Target, a response regulatory domain-containing protein from Sphingomonas: MCHVLVIEDDFLIADHIIQLIETAGATSFAQAGSQDEAIAEARLRPPAFIMSDVTLSAGTGPHAVRAIIAEQGAMPVIFVTGTPGACHPCHAPMVILEKPINERLLIDTFRRLAPH

Starting minibinder, 91 residues: MVLYIVYIDKDSGNKIELVARLIGNRLRILIREVSKTGTTTPMVIVPVNEEELLKKSNEELLKIYLEILKEKGLIPSPEQISGMEAIFINQ

A model of the two together, with the target as the first chain:
């Protein structure tokens, strides 16, 4: 069982990511389009894995992730972004994947990091 | 085969986004409603015949998907909708 929080403000990109993580073995998901929505959603349903963009229309993915981890403890994180240089704080063991999405790479990375 | 729909619900003023993706003999439908009090993202699965759908043109698929959405109550009657846009995306 793997509940994934997808932080992405473009709903078509969010759907694409959801399709790929379902293929990779995710069993449930939630989606948030802003930093504040991501934090609220994580409180409502604690995720086991976060897939996040870096820049959002309201706030940033890295700040949302930092807040979630501070409250709930460490978990695997993959950033999927067109602005990898803006990913702060995005430190190991968090993984950064660039847009446009490489489907095989995303699936393989998710499988490698996902809990058993 | 992805159908993207966006509209405004006239009664609430809420923006509704909907993505319908064909996955084998299932149509997976993601719906996002953004309101003053929060965001909900329900998911609905509708059984379909993939082989029959793969034979259809995009124009025919749009009609079929819209009929399914209407039958399932996932899009409201036209009088309750403002500014509906629908786009087929092949991936």
């Amino acid at each position: 069982m793997c509940h994934v929080l997808v932080i992405e403000d473009d709903f078509l990109i969010a759907d694409h990511i959801i399709q790929l993580i379902e293929t990779a073995g995710a069993t449930s998901f939630a989606q948030a389009g802003s930093q504040d929505e991501a934090i609220a959603e994580a409180r409502l349903r604690p995720p086991a894995f976060i897939m996040s963009d870096v820049t959002l229309s309201a706030g940033t993915g890295p700040h949302a992730v930092r807040a979630i981890i501070a409250e709930q403890g460490a978990m695997p994180v993959i950033f999927v972004t067109g602005t990898p240089g803006a990913c702060h704080p995005c430190h190991a063991p968090m993984v950064i994947l660039e847009k446009p999405i490489n489907e095989r790479l995303l699936i393989d990375t998710f499988r490698r990091l996902a809990p058993h | 085969m992805v159908l993207y729909i966006v509209y405004i619900d006239k009664d609430s003023g809420n923006k509704i986004e909907l993505v319908a993706r064909l996955i084998g003999n299932r149509l997976r439908i993601l719906i996002r409603e953004v309101s003053k009090t929060g965001t909900t993202t329900p998911m609905v699965i509708v059984p379909v015949n993939e082989e029959e759908l793969l034979k259809k043109s995009n124009e025919e698929l749009l009609k079929i998907y819209l009929e399914i959405l209407k039958e399932k109550g996932l899009i409201p009657s036209p009088e309750q909708i403002s500014g509906m846009e629908a786009i087929f995306i092949n991936q």

The site centered on a target helix, where hydrophobic F11 and L12 lay beside D15, with Q19 and E22 farther along. Nearby were the target's loop residues D9 and G33, strand residues F29 and Q31, and E37 in another helix. The binder met this surface mainly with its strands: Y4, E17, V19, L30, R32 and I89 covered the hydrophobic patch, while R21 and R28 formed salt bridges.

None of these binders was made or assayed, so all structures and binding outcomes are predictions. Each mutant was built on and compared with the reference, the best design up to that point.

## Mutant 1: V34R

V34R made the binder far more likely to bind, by the model. The valine in strand 3 had no stable contact with the target, whereas arginine formed salt bridges with the target's D9 and E37. A long, positive side chain apparently reached acids that valine could not use. This mutant became the reference.

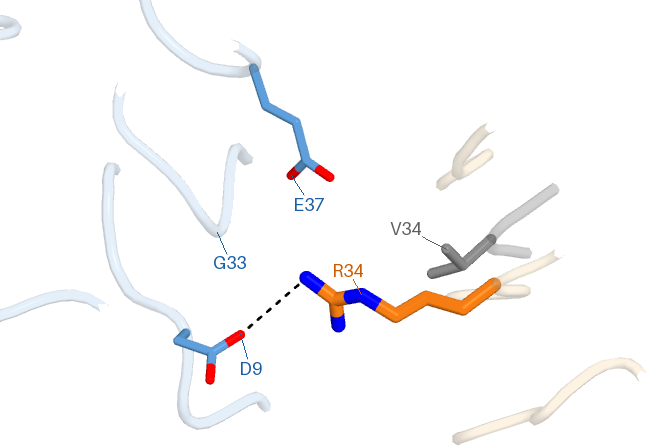
V34R near target D9, G33 and E37, with the old side chain in gray, the new one in orange and target residues in blue. Throughout, dashed lines are the polar contacts of just the one model drawn; the text goes by what most predictions agree on, which may be fewer bonds.

## Mutant 2: L30A

L30A left the predicted likelihood of binding about the same. Leucine in strand 3 had rested against the target's F11, D15 and F29, and alanine only grazed F11 and D15. Binder R32 lost its hydrogen bond to target Q31, but new packing may have compensated: binder R21 met target H16, and binder I23 and R28 met target Q19. The reference kept leucine.

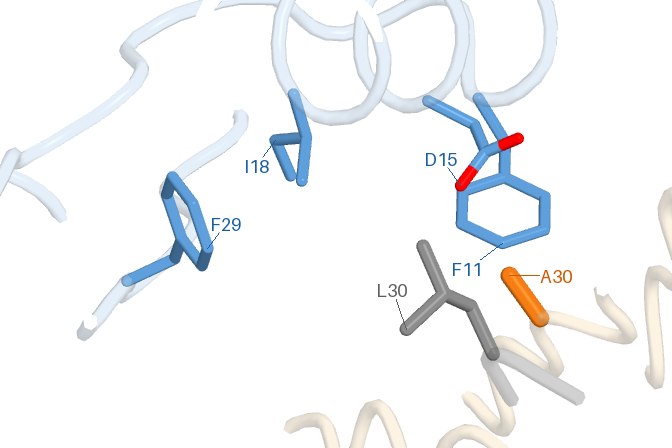
L30A with target F11, D15, I18 and F29.

## Mutant 3: R21V

With R21V, the model found binding far less likely. Arginine in strand 2 had formed a salt bridge with target D15 and lain against target Q19. The mutant could not be placed reliably, plausibly because a short, neutral valine cannot replace that charge pairing. R21 stayed.

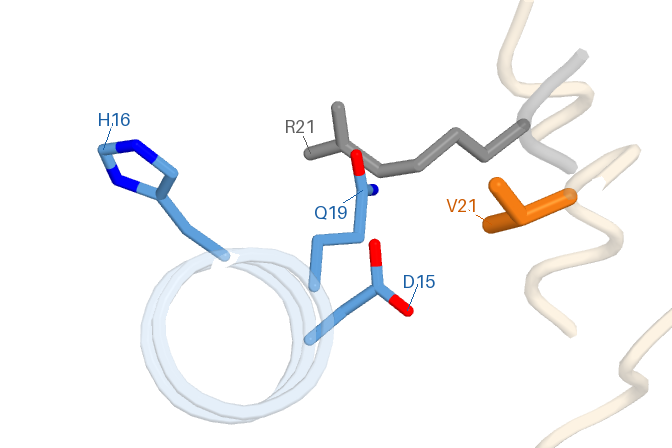
R21V beside target D15, H16 and Q19.

## Mutant 4: R28A

The R28A mutant was far less likely to bind, by the model, and was set aside. From strand 3, arginine had bridged the target's D15 and E22. Alanine offers neither charge nor reach, which may explain why no dependable binding arrangement emerged.

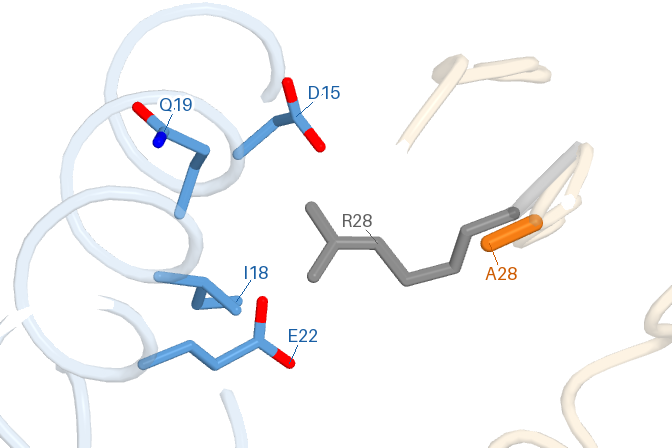
R28A laid onto the reference's pose, with target D15, I18, Q19 and E22.

## Mutant 5: T41Y

By the model, T41Y made binding far more likely. Threonine in this binder loop had only brushed target Q31. Tyrosine packed against the target's F11 and Q31 and hydrogen-bonded to its E37 and the backbone of its G33. The ring and its polar tip seemingly outweighed the loss of binder R32's hydrogen bond to Q31 and binder R34's salt bridge to E37. The reference became V34R+T41Y.

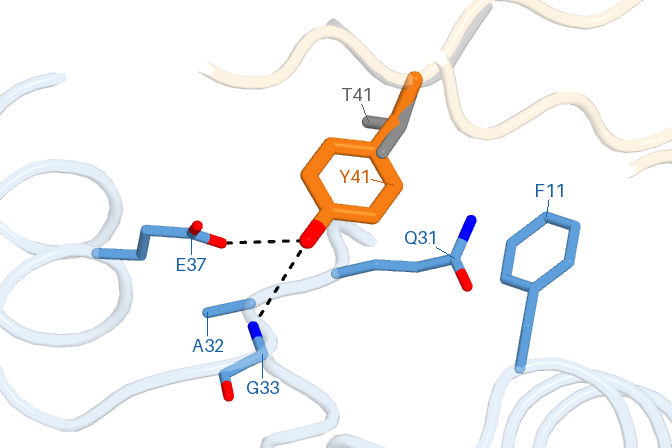
T41Y among target F11, Q31, A32, G33 and E37.

## Mutant 6: V19Y

V19Y sharply lowered the modelled likelihood of binding. Valine in strand 2 had fitted against the target's F11, L12 and D15, at the heart of the site. With tyrosine, the binder's placement became uncertain, suggesting too little room for a large ring. Valine was retained.

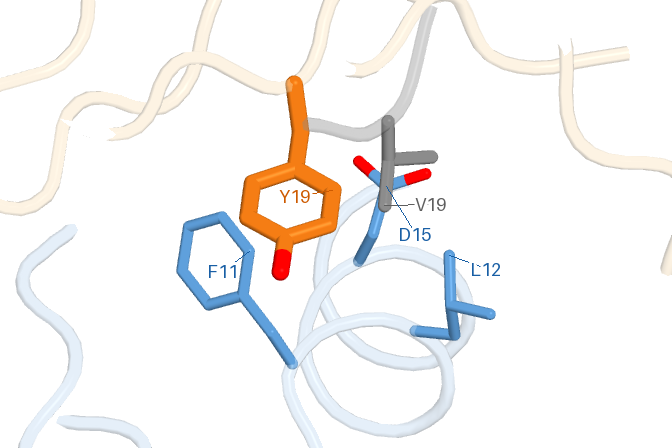
V19Y facing target F11, L12 and D15.

## Mutant 7: R28E

Binding was predicted to be far less likely with R28E, which was dropped. The arginine that had paired with target D15 and E22 became an acid, and no trustworthy complex resulted. Repulsion may have contributed, although R28A suggested that losing the salt bridges was damaging enough.

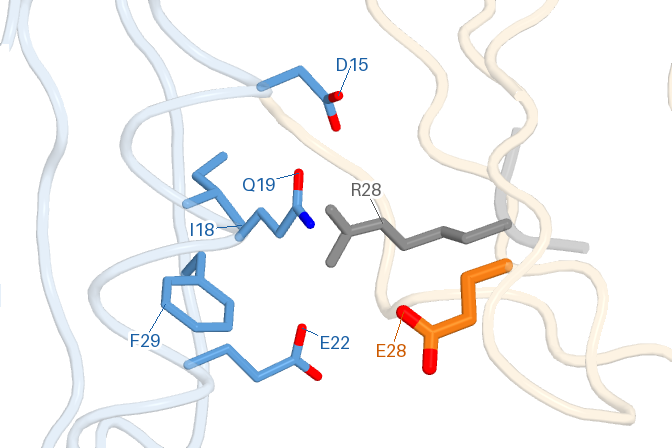
R28E with target D15, I18, Q19, E22 and F29.

## Mutant 8: L18I

The L18I mutant was more likely to bind, by the model. Both leucine and isoleucine at this strand 2 position made only marginal contact with target F11, so their own contacts did not explain the gain. Binder Y4 newly packed against F11, possibly an indirect benefit. The reference became V34R+T41Y+L18I.

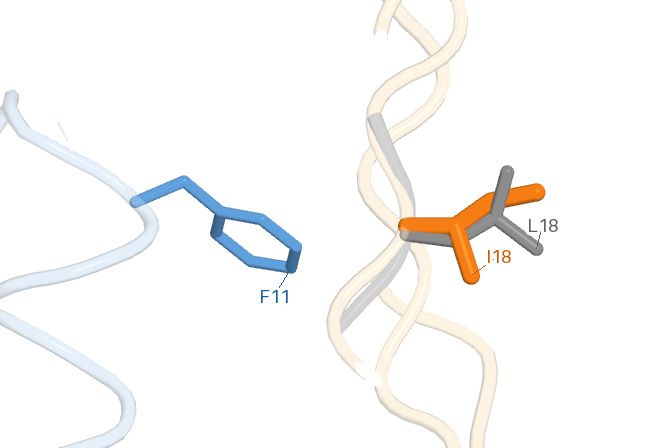
L18I near target F11.

## Mutant 9: I89V

After I89V, the model judged binding about as likely as before. Isoleucine in strand 6 had leaned on target L12, which the shorter valine scarcely reached. That contact appeared to contribute little, and the reference was unchanged.

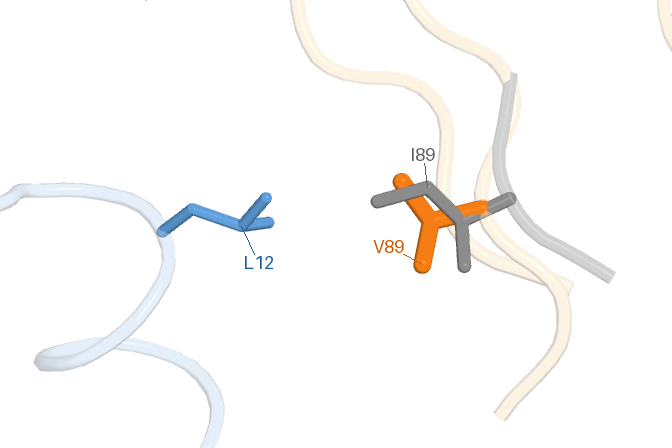
I89V beside target L12.

## Mutant 10: A20V

A20V made no clear difference to the predicted chance of binding. Neither side chain at this strand 2 position consistently touched the target. Elsewhere, binder Q91 gained a hydrogen bond to the backbone of target L12 and packing against target H16, while binder Y4 and V19 lost their packing with target F11 and L12, respectively. These shifts may have cancelled out, and alanine stayed.

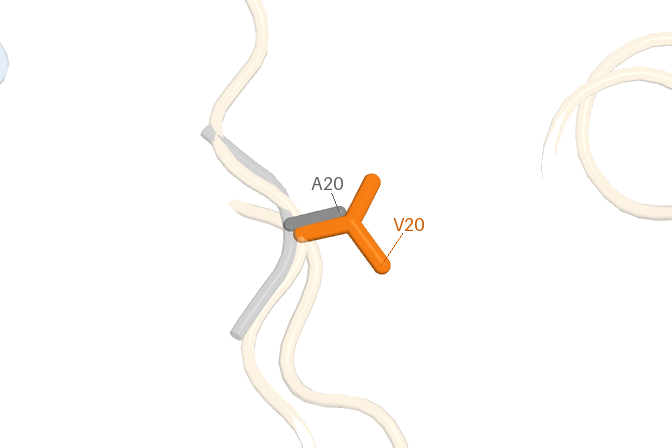
A20V, with no target residue close enough to be drawn.

## Mutant 11: R28I

R28I left the binder far less likely to bind, by the model, and was not kept. Isoleucine could not supply arginine's salt bridges to target D15 and E22, and the binding geometry was unresolved. Small, acidic and hydrophobic replacements had now fared alike, pointing to a need for positive charge with reach.

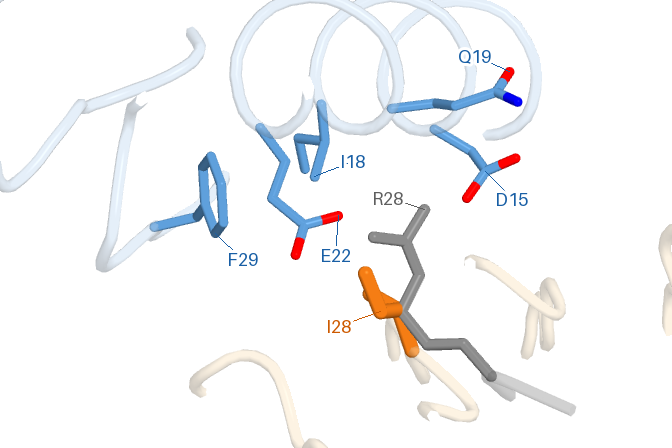
R28I near target D15, I18, Q19, E22 and F29.

## Mutant 12: R34W

The model rated R34W far less likely to bind. Arginine's salt bridge with target D9 gave way to glancing contacts with target D9 and G33. Binder Y4, V19 and L30 also lost some packing, and gains elsewhere, including a salt bridge from binder R26 to target E22, did not compensate. Charge, rather than bulk, seemed to be what this position needed, and R34 remained.

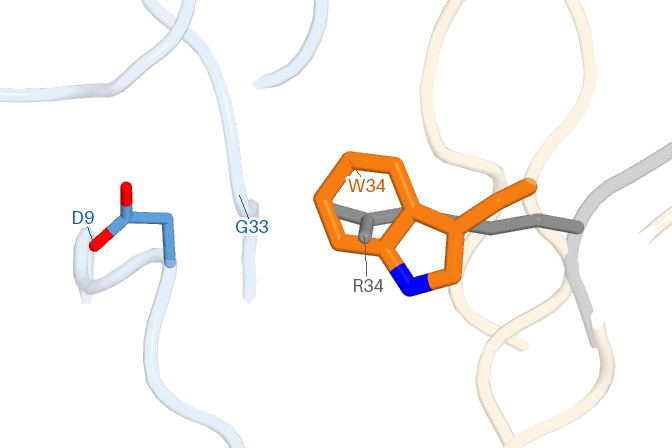
R34W beside target D9 and G33.

## Mutant 13: L30F

L30F made binding less likely, by the model. Phenylalanine kept leucine's contacts with the target's F11 and D15 but exchanged its F29 for its I18. Because alanine had also lost F29 without a clear penalty, an awkward fit of the larger ring was the more plausible cause. Leucine was kept.

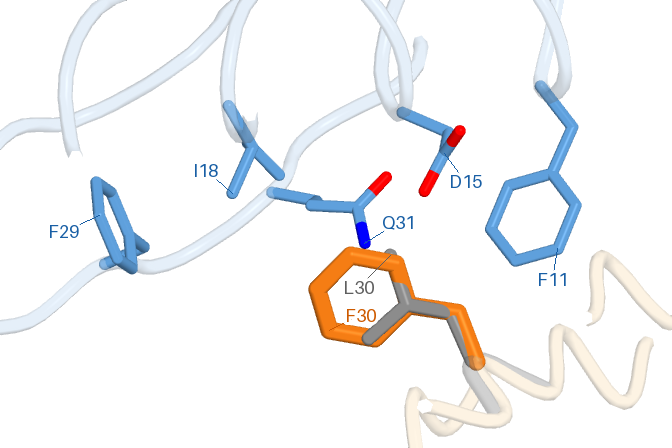
L30F among target F11, D15, I18, F29 and Q31.

## Mutant 14: R32E

With R32E, the predicted likelihood of binding fell steeply. In the reference, this strand 3 arginine lay against target F11 and held target D9 through a salt bridge and a backbone hydrogen bond. Glutamate kept only the F11 contact. Binder R34 also lost its bridge to D9, and binder Y41 traded packing with target F11 for target A32. An acid near D9 probably unsettled the whole cluster, and the mutation was discarded.

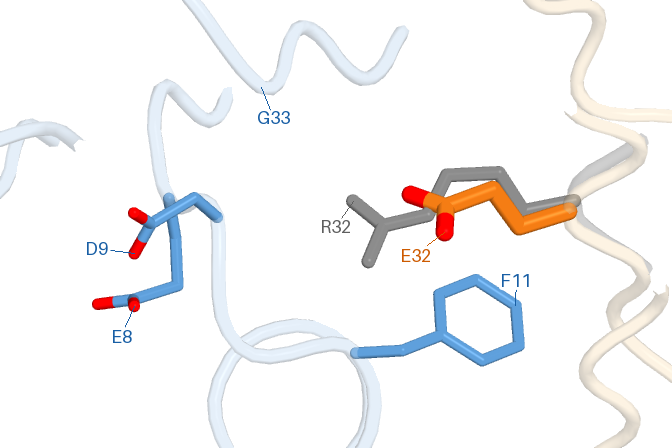
R32E with target E8, D9, F11 and G33.

## Mutant 15: Y4V

Y4V produced a binder far less likely to bind, by the model. Tyrosine in strand 1 had covered the target's F11 and L12, whereas valine merely skimmed L12. Binder R32 and R34 also lost their salt bridges to target D9, suggesting that the ring helped seat the wider sheet. Y4 stayed.

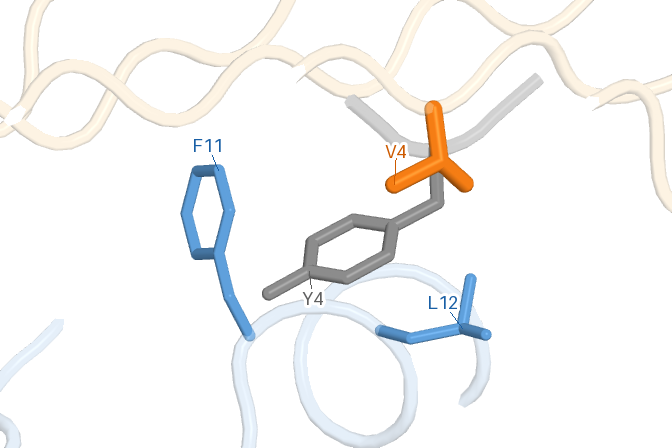
Y4V facing target F11 and L12.

## Mutant 16: R32P

For R32P, the model again found binding far less likely, and the reference stood. The arginine that had engaged target D9 and F11 was gone, and no convincing complex was obtained. Proline lacks both the charge and a backbone amide hydrogen, so it may also have disturbed strand 3.

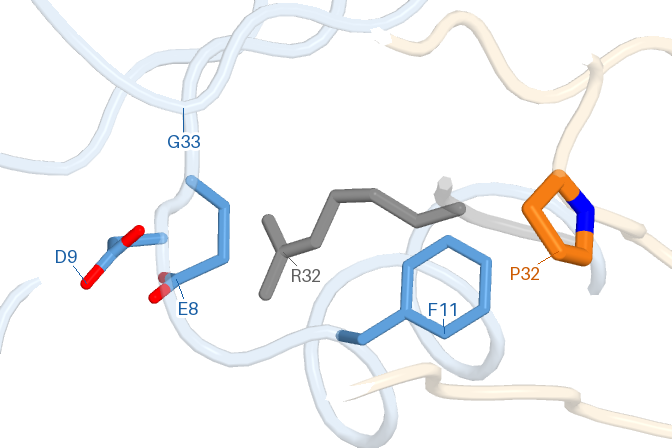
R32P laid onto the reference's pose, with target E8, D9, F11 and G33.

## The final design and what the predictions favored

The best design was V34R+T41Y+L18I, which had a confidently predicted interface and was far more likely to bind than the start, by the model.

Final sequence: MVLYIVYIDKDSGNKIEIVARLIGNRLRILIRERSKTGTTYPMVIVPVNEEELLKKSNEELLKIYLEILKEKGLIPSPEQISGMEAIFINQ

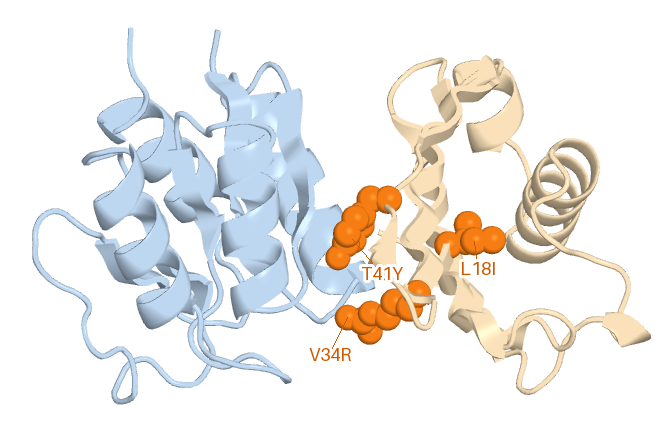
The final complex, with the target in pale blue, the binder in pale orange and the side chains changed by V34R+T41Y+L18I as orange spheres.

The predictions favored a binder that covered the target's F11 and L12 closely and met the surrounding acids with arginines. On the binder, that meant a large aromatic side chain at position 4, a compact hydrophobic one at 19, and a tyrosine at 41 able both to pack and to hydrogen-bond. Binder R21 paired with target D15, binder R28 with target D15 and E22, and binder R32 and R34 with target D9.

Isoleucine was preferred to leucine at binder position 18, for unclear reasons, while positions 30 and 89 tolerated smaller side chains. The changes to avoid, by these predictions, were aromatic bulk at 19 or 30, a small side chain at 4, and neutral or acidic replacements for the arginines facing the target's acids.